# Designing a nanobody against a plant glutaredoxin domain

The target is a glutaredoxin domain-containing protein from Asteroideae.

Target sequence: MSNTKIDDSFSDQWQQWAALSFGYQTALRVKNMVFERPVVVFSKSSCILSHTVKSLFNDFGVNPTIYELDEIARGREIEQALSVLGCSTLPTVFIGGELVGGANEIMSLQLKSGLKPMLIRAGALWV

Starting nanobody, numbered sequentially: QVQLQESGGGLVQAGGSLRLSCAASGNTKDIIAMGWYRQAPGKEREFVAAIMKSGYKTYADSVKGRFTISRDNAKNTVYLQMNSLKPEDTAVYYCASDSSDYWGQGTQVTVSS

The two are predicted to dock like this:
Amino acid sequence: MSNTKIDDSFSDQWQQWAALSFGYQTALRVKNMVFERPVVVFSKSSCILSHTVKSLFNDFGVNPTIYELDEIARGREIEQALSVLGCSTLPTVFIGGELVGGANEIMSLQLKSGLKPMLIRAGALWV
Amino acid sequence: QVQLQESGGGLVQAGGSLRLSCAASGNTKDIIAMGWYRQAPGKEREFVAAIMKSGYKTYADSVKGRFTISRDNAKNTVYLQMNSLKPEDTAVYYCASDSSDYWGQGTQVTVSS
């Protein structure tokens, strides 16, 4: 396990979320998915906003890991778990294991020049 | 909720052009992005282009440089200008938005060689 992916505040959030969600196994699966890769996007294959989000990351030279919840096993369970976390709309973007939000939140970060520092901290970009 | 109506498809020779339109009606103020997918017979539906409310545009690699997406805010209408059309662009083109969960009937584009 890499020590660079988790701090105590993230662990507390994930424990609280696991207690409120569809069970420990779903919460653990989502935690593993978002911490395995620097940028993780949960989406559906019909979601037009996910293409916009992917394009923005590609402009930085970052290729996000995208999970199409309508195409993976137990994707509905993950979608419902994300809703409990406060992410009721897709796409839902995680950077460095931290929930950022959807397309509006990503575009707001870009306009405020906050996205690049976040990508660097997550190890998705190198200075 | 949000209703999307596609139009502008047709038959065109390779190298030609077409302009597709997608008019949105209903509760349109919450729309963040609109755009286009296409589906050729026997293939999966694939992303073509999108435009965000902010004006940010996204294109599939296969159409970049040939297709241009634009928006008319007054009409809540998105356009896909398709230039230098190729036979592989033949498909049913579907309009989509982040506020609509259904696929309409689409508009057929057929490019003859």

All structures and outcomes here are computed predictions, and none comes from an experiment.

## The binder's CDR loops

What Ile32→Gly does to predicted binding is weaken it. Neither this CDR1 variant nor the starting nanobody docks convincingly, so contacts cannot explain the loss. The starting sequence remains the template, the best design so far and the one each new design is built on and compared with.

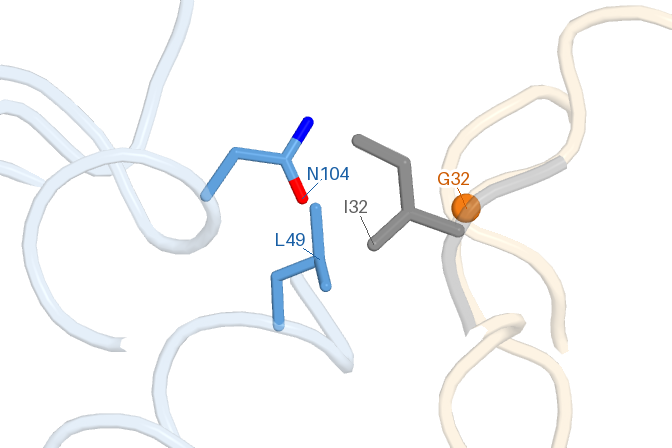
Ile32→Gly near target Leu49 and Asn104, with the old side chain in gray, the new in orange and target residues in blue. Only one of the repeated predictions is pictured each time, with dashes for its possible hydrogen bonds; the text follows the consensus of the predictions, so the two can differ.

Owing to Gly35→Ala + Tyr56→Phe + Asp98→Tyr, the modelled complex weakens. Each CDR takes one mutation, but with no reliable placement on the target, none can be singled out.

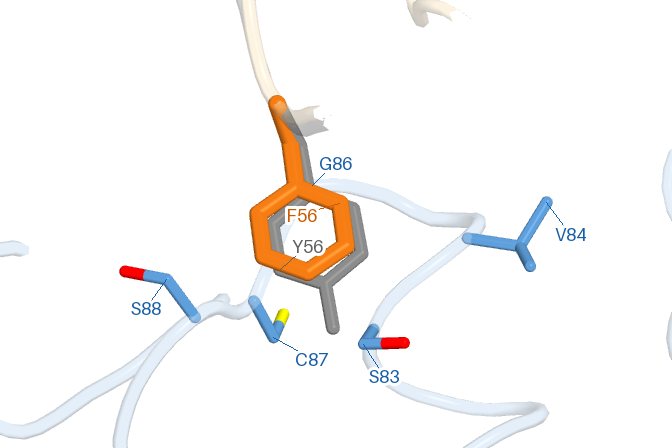
Tyr56→Phe, with the binders superimposed, near target Ser83, Val84 and Cys87.

As a variant of the template, Tyr56→Leu is predicted to be a weaker binder. CDR2 gives up an aromatic ring and a hydroxyl, though the docking is too uncertain to say which matters.

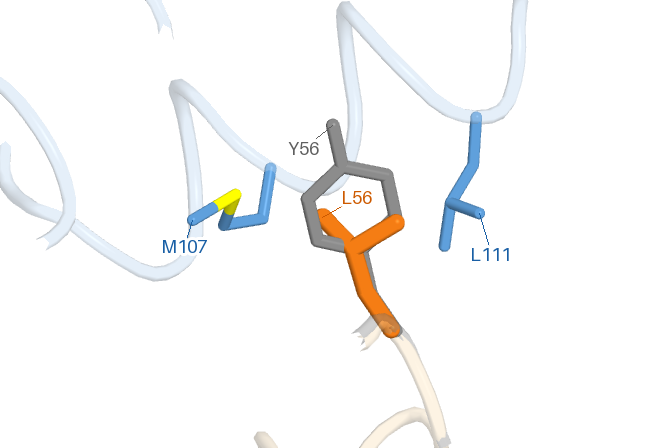
Tyr56→Leu, with the binders superimposed, near target Met107 and Leu111.

With Thr58→Tyr, the computed affinity is lower than the template's. This puts a much larger side chain in CDR2, again without a trustworthy complex to interpret.

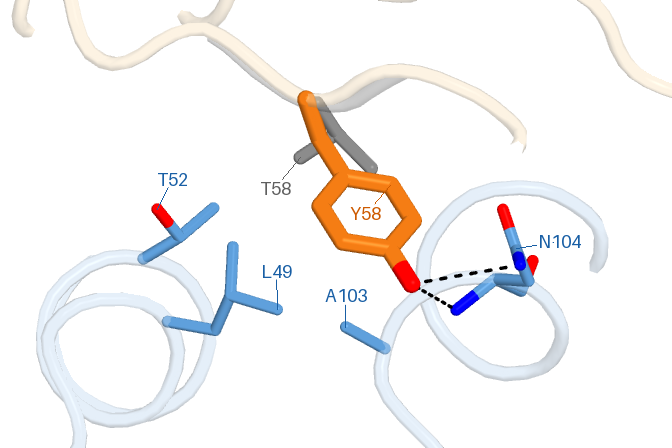
Thr58→Tyr, with the binders superimposed, near target Leu49, Thr52, Ala103 and Asn104.

Against the template, Met34→Ile + Thr58→Ser + Ser99→His wins on predicted affinity, and becomes the new template. A well-defined complex now appears. Binder Ser58 rests against target Thr52, and Ile34 in CDR1 grazes target Ile48, both on the same helix. His99 in CDR3 makes no consistent contact. The three mutations arrive together, so the credit is shared.

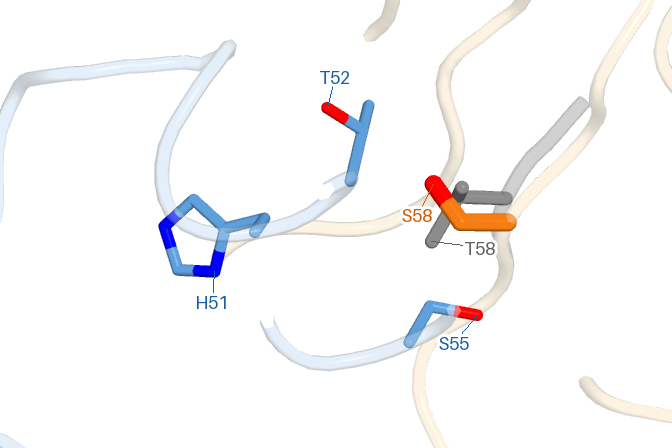
Thr58→Ser beside target His51, Thr52 and Ser55.

## Around target Leu49 and Thr52

Met52→Phe seems to hurt predicted binding badly. In the template, this CDR2 methionine sits against target Thr52 and Met107. With phenylalanine, the nanobody no longer docks reliably. Perhaps this arrangement accommodates a flexible chain more easily than a rigid ring.

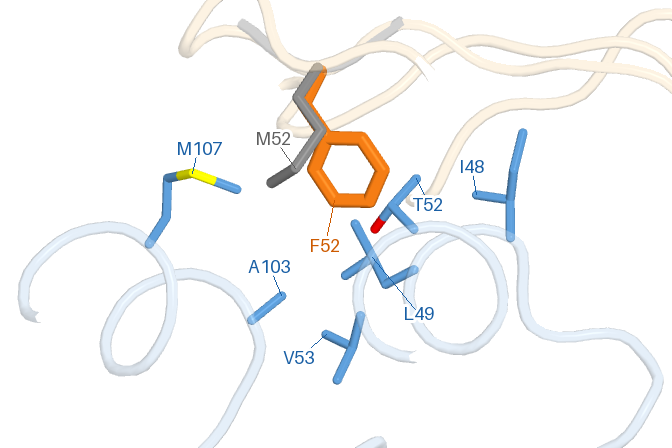
Met52→Phe, overlaid on the template's pose, among target Ile48, Leu49, Thr52 and Met107.

What Ile32→Leu + Ser97→Tyr + Ser100→Gly does to modelled binding is strengthen it, and all three carry forward. Leu32 keeps isoleucine's contact with target Leu49 and also reaches Asn104. In CDR3, Tyr97 only brushes target Ile48, as serine did, and Gly100 comes just within reach of target Ser46.

Unchanged residues shift too. Binder Ala96 picks up target Ile48 as Ala50 lets go, Tyr56 meets target Thr52, and Asp98 forms a backbone-to-backbone hydrogen bond with target Ile48. The gain may reflect a better seating of the loops as a whole.

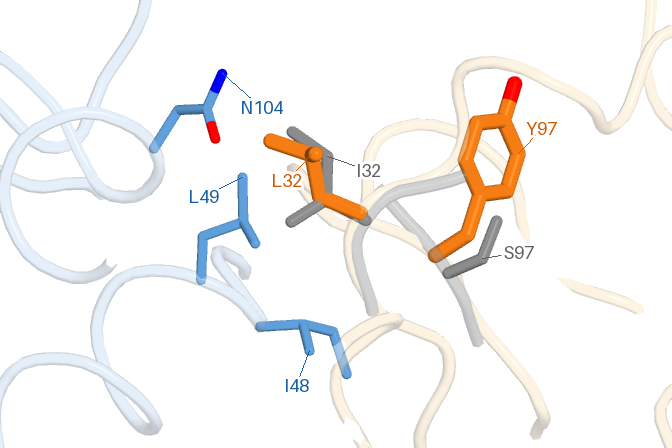
Ile32→Leu and Ser97→Tyr with target Ile48, Leu49 and Asn104.

Owing to Met52→Phe, made on this new template, the predicted complex strengthens, and the mutation stays. The ring retains methionine's contacts with target Thr52 and Met107 and adds Leu49, a largely nonpolar surface that suits phenylalanine. The same mutation was very costly before, so the intervening CDR1 and CDR3 changes presumably let the ring fit.

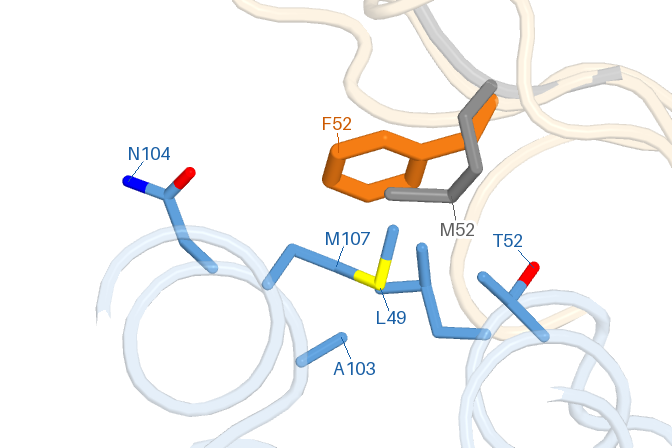
Met52→Phe among target Leu49, Thr52, Ala103, Asn104 and Met107.

As a variant of the template, Ser54→Phe + Ser58→Thr + Gly100→His is expected to be a far weaker binder. Locally it looks promising: Phe54 reaches target Leu111 where serine only skimmed Met107, and Thr58 presses more firmly on target Ser55. His100, like glycine, hardly meets target Ser46.

Elsewhere, binder Ala50 and Phe52 gain contacts, but framework Tyr37 and Phe47 lose their packing on target Ser46 and Ile48, respectively. Binder Asp98 also loses its backbone hydrogen bond to target Leu49. The added bulk may shift the nanobody away from these anchors.

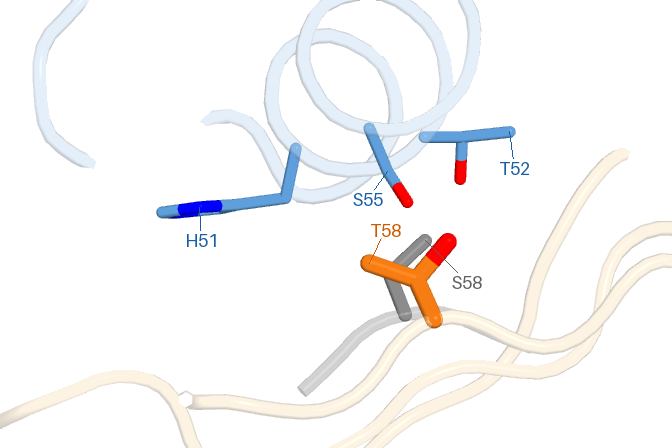
Ser58→Thr beside target His51, Thr52 and Ser55.

## Target Ser55 and the Ser46 and Leu90 loops

With Phe52→Met + Lys57→Pro + His99→Asn, the modelled affinity is lower than the template's. Met52 touches target Thr52 but misses Leu49 and Met107, which the ring covered. Asn99 keeps histidine's backbone hydrogen bond to target Ser46 but drops the bond to the target Leu90 backbone. In CDR2, Pro57 is as marginal to target Ser55 as lysine was, while binder Tyr56 loses a hydrogen bond to that serine.

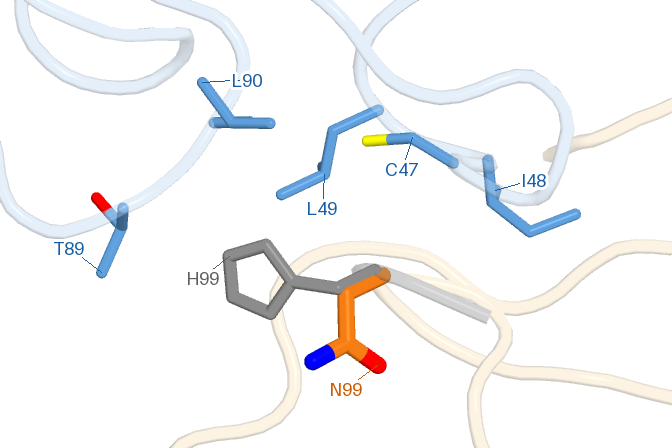
His99→Asn near target Cys47, Ile48, Leu49, Thr89 and Leu90.

Against the template, Lys57→Pro alone wins on computed affinity, and is kept. Lysine scarcely touched target Ser55, and proline has no lasting target contact. Binder Ser58 now hydrogen-bonds to target Ser55, while Tyr56 loses a bond to it and Tyr37 loses packing on target Ser46.

Proline restricts the backbone, so it may help by holding its neighbors in a useful shape. This also suggests that the previous loss came from binder position 52, position 99 or both.

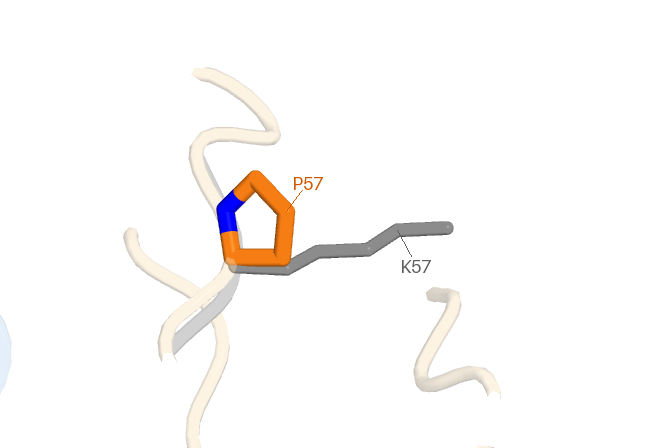
Lys57→Pro, with no target residue close enough to draw.

Phe52→Trp + His99→Ser + Gly100→Asp appears to hurt predicted binding severely. Tryptophan covers everything phenylalanine did, plus target Ala103 and Asn104. Ser99, however, lacks histidine's hydrogen bonds to target Ser46 and Leu90, and Asp100 merely skims target Ser46. Binder Tyr37 also loses its bond to that residue's backbone. The lost polar anchoring is a plausible cause, although tryptophan is not tested alone.

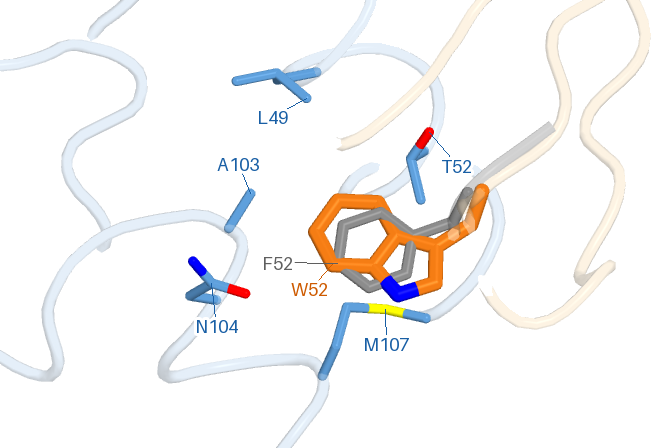
Phe52→Trp among target Leu49, Thr52, Ala103, Asn104 and Met107.

What Gly35→Asp + Ser54→Tyr + Ser58→Ile does to predicted binding is weaken it greatly. The nanobody docks differently. Asp35 forms a salt bridge with target Lys112, Tyr54 lies against target Glu98 and Leu99, and Ile58 meets target Leu109 and Gly114.

In the template, binder Gly35 sits close to target Ile48, and Ser58 hydrogen-bonds to target Ser55 and the His51 backbone. A charge beside isoleucine and the loss of serine's hydroxyl could each disfavor the original site.

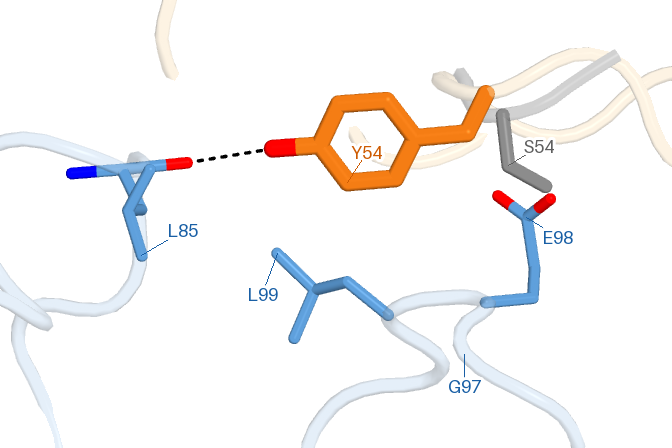
Ser54→Tyr, with the binders superimposed, near target Leu85, Gly97, Glu98 and Leu99.

## CDR3 and target Ile48

With Ile34→Val, the modelled complex stays about as strong as before, and the template keeps isoleucine. Either side chain makes only glancing contact with target Ile48, so trimming one carbon probably costs little.

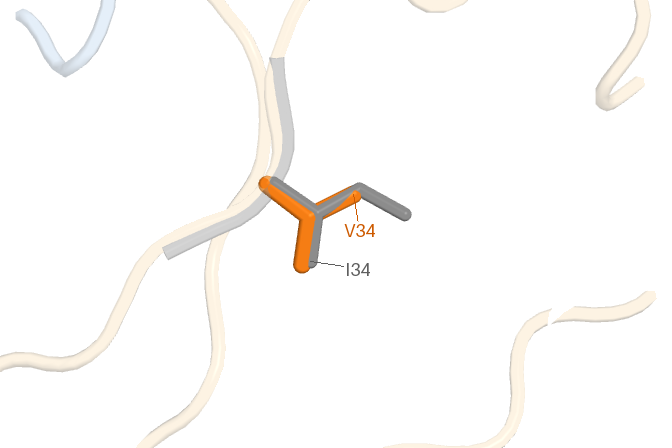
Ile34→Val, with no target residue near enough to show.

As a variant of the template, Phe52→Leu + Ser58→Gly + His99→Arg is predicted to be a much weaker binder. It has no dependable docking position. The design replaces the ring against target Leu49, Thr52 and Met107, the hydroxyl near target His51 and Ser55, and the histidine linking target Ser46 and Leu90. Any of these could contribute.

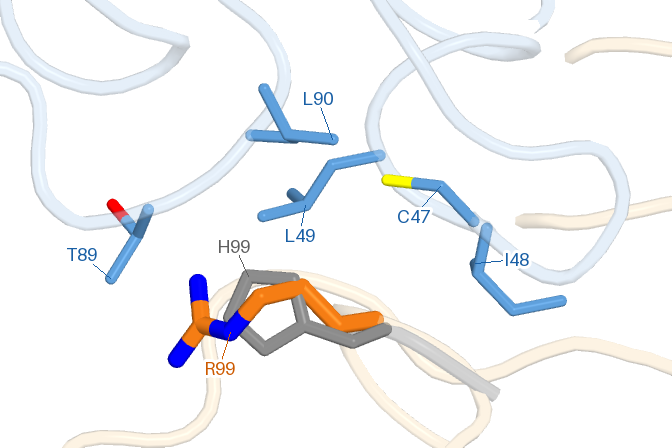
His99→Arg near target Cys47, Ile48, Leu49, Thr89 and Leu90.

With Ala96→Asp, the computed affinity falls below the template's. Aspartate still lies against target Ile48, but places a charge on a hydrophobic side chain where alanine offered a methyl group. That mismatch may unsettle CDR3, since binder His99 loses its backbone hydrogen bond to target Ser46.

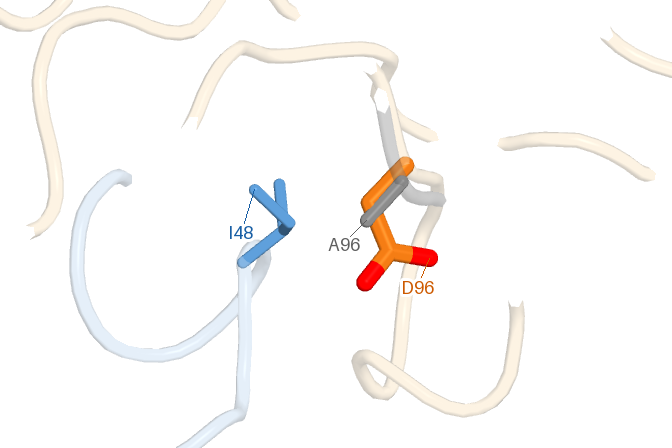
Ala96→Asp beside target Ile48.

Against the template, Lys53→Asn + Tyr97→Ser + His99→Asn loses heavily on predicted affinity. Asn53 in CDR2 gives up lysine's faint contact with target Asn104, and Ser97 stays as peripheral to target Ile48 as tyrosine was. Asn99 preserves histidine's hydrogen bonds this time and adds contact with target Cys47, while binder Gly100 gains a backbone bond to target Ser46.

The main losses are elsewhere: binder Tyr37 releases the target Ser46 backbone, and Ala96 leaves target Ile48. Tyr97 might support the loop's shape, but the contacts do not fully explain so large a drop.

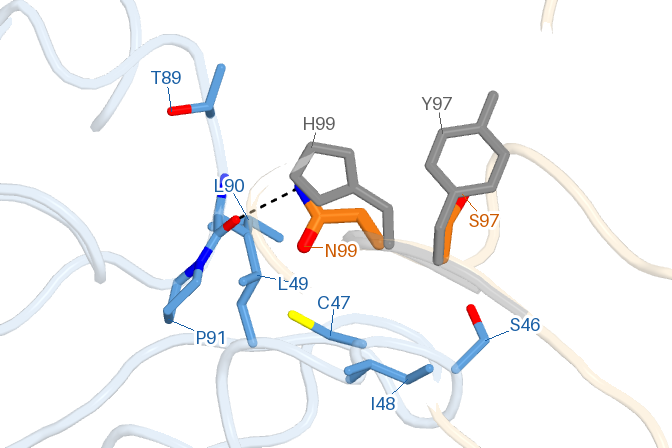
His99→Asn and Tyr97→Ser near target Ser46, Cys47, Ile48, Leu49 and Leu90.

## CDR2 and target Ser55 to Asp59

Tyr56→Lys + Ser58→Thr + Tyr97→Phe seems to hurt modelled binding sharply. Binder Tyr56 lies against target Ser55, Leu56 and Met107, and hydrogen-bonds to target Asp59 and the backbone of Ser55 and Leu56. Lysine keeps the packing, bonds to Ser55 and forms a salt bridge with Asp59, but loses the backbone bonds.

Thr58 touches target His51 and Ser55 without serine's hydrogen bonds, and Phe97 remains marginal to target Ile48. Binder Lys53 gains a bond to target Asn104, yet the new polar contacts apparently cannot replace the old ones.

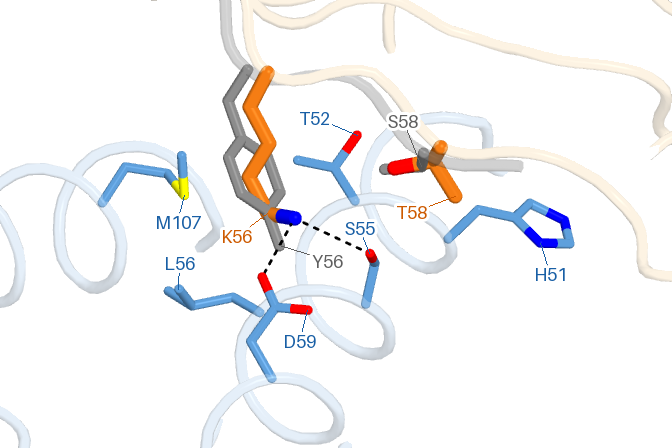
Tyr56→Lys and Ser58→Thr with target His51, Ser55, Leu56, Asp59 and Met107.

What Tyr56→Met does to predicted binding is weaken it. Methionine keeps the packing against target Ser55, Leu56 and Met107 but makes none of tyrosine's hydrogen bonds. Binder Ser58 also loses its bond to target Ser55. Nonpolar contact alone seems insufficient here.

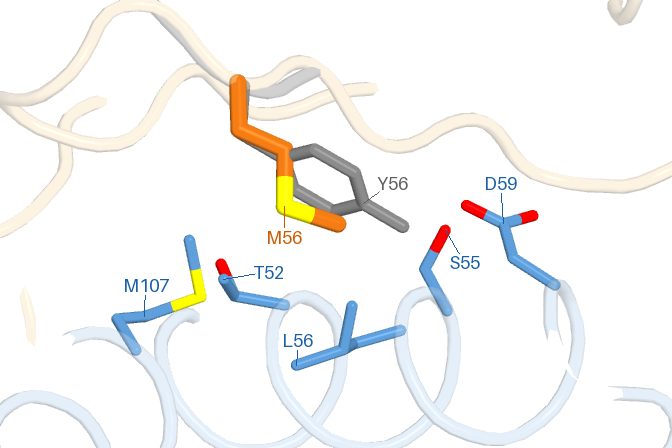
Tyr56→Met among target Thr52, Ser55, Leu56, Asp59 and Met107.

## The whole interface

The best design carries Ile32→Leu + Met34→Ile + Met52→Phe + Lys57→Pro + Thr58→Ser + Ser97→Tyr + Ser99→His + Ser100→Gly. It is predicted to bind far better than the start, with a confidently modelled interface.

Final sequence: QVQLQESGGGLVQAGGSLRLSCAASGNTKDILAIGWYRQAPGKEREFVAAIFKSGYPSYADSVKGRFTISRDNAKNTVYLQMNSLKPEDTAVYYCAYDHGDYWGQGTQVTVSS

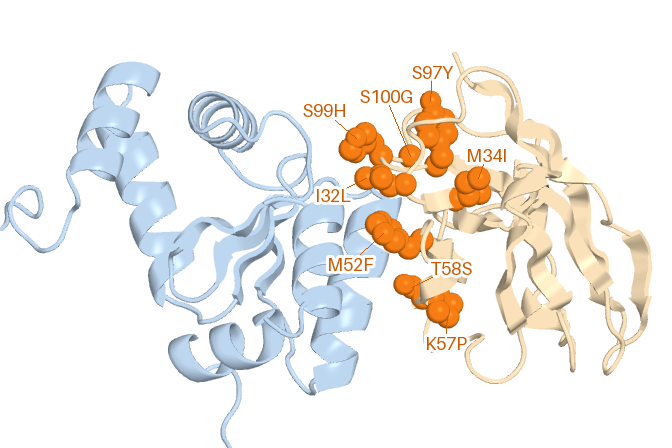
The final complex, with the target in pale blue, the binder in pale orange and side chains that differ from the start as orange spheres.

The predictions favor nonpolar cover for target Ile48, Leu49 and Met107. On the binder, that means a small, uncharged Ala96 against Ile48, Leu32 against Leu49, and Phe52 spanning Leu49, Thr52 and Met107, provided the surrounding loops suit the ring. Framework Tyr37 and Phe47 add packing on target Ile48 and His51, respectively.

Around that patch, they favor well-placed hydrogen bonds, many to the target's backbone. Binder Tyr56 supplies a ring and a hydroxyl near target Ser55, Leu56 and Asp59. The small, polar Ser58 bonds to target His51 and Ser55, with Pro57 possibly bracing CDR2. Binder Asp98 pairs its backbone with target Ile48 and Leu49, Tyr37 holds target Ser46, and His99 links target Ser46 and Leu90.

The predictions disfavor a charge against target Ile48 and replacements for binder Tyr56. Designs that enlarge binder Ser54 or Ser58, or replace His99, also fare worse, though mostly with other mutations present. Extra packing or a new salt bridge is not expected to pay when the existing hydrogen bonds are lost along the way.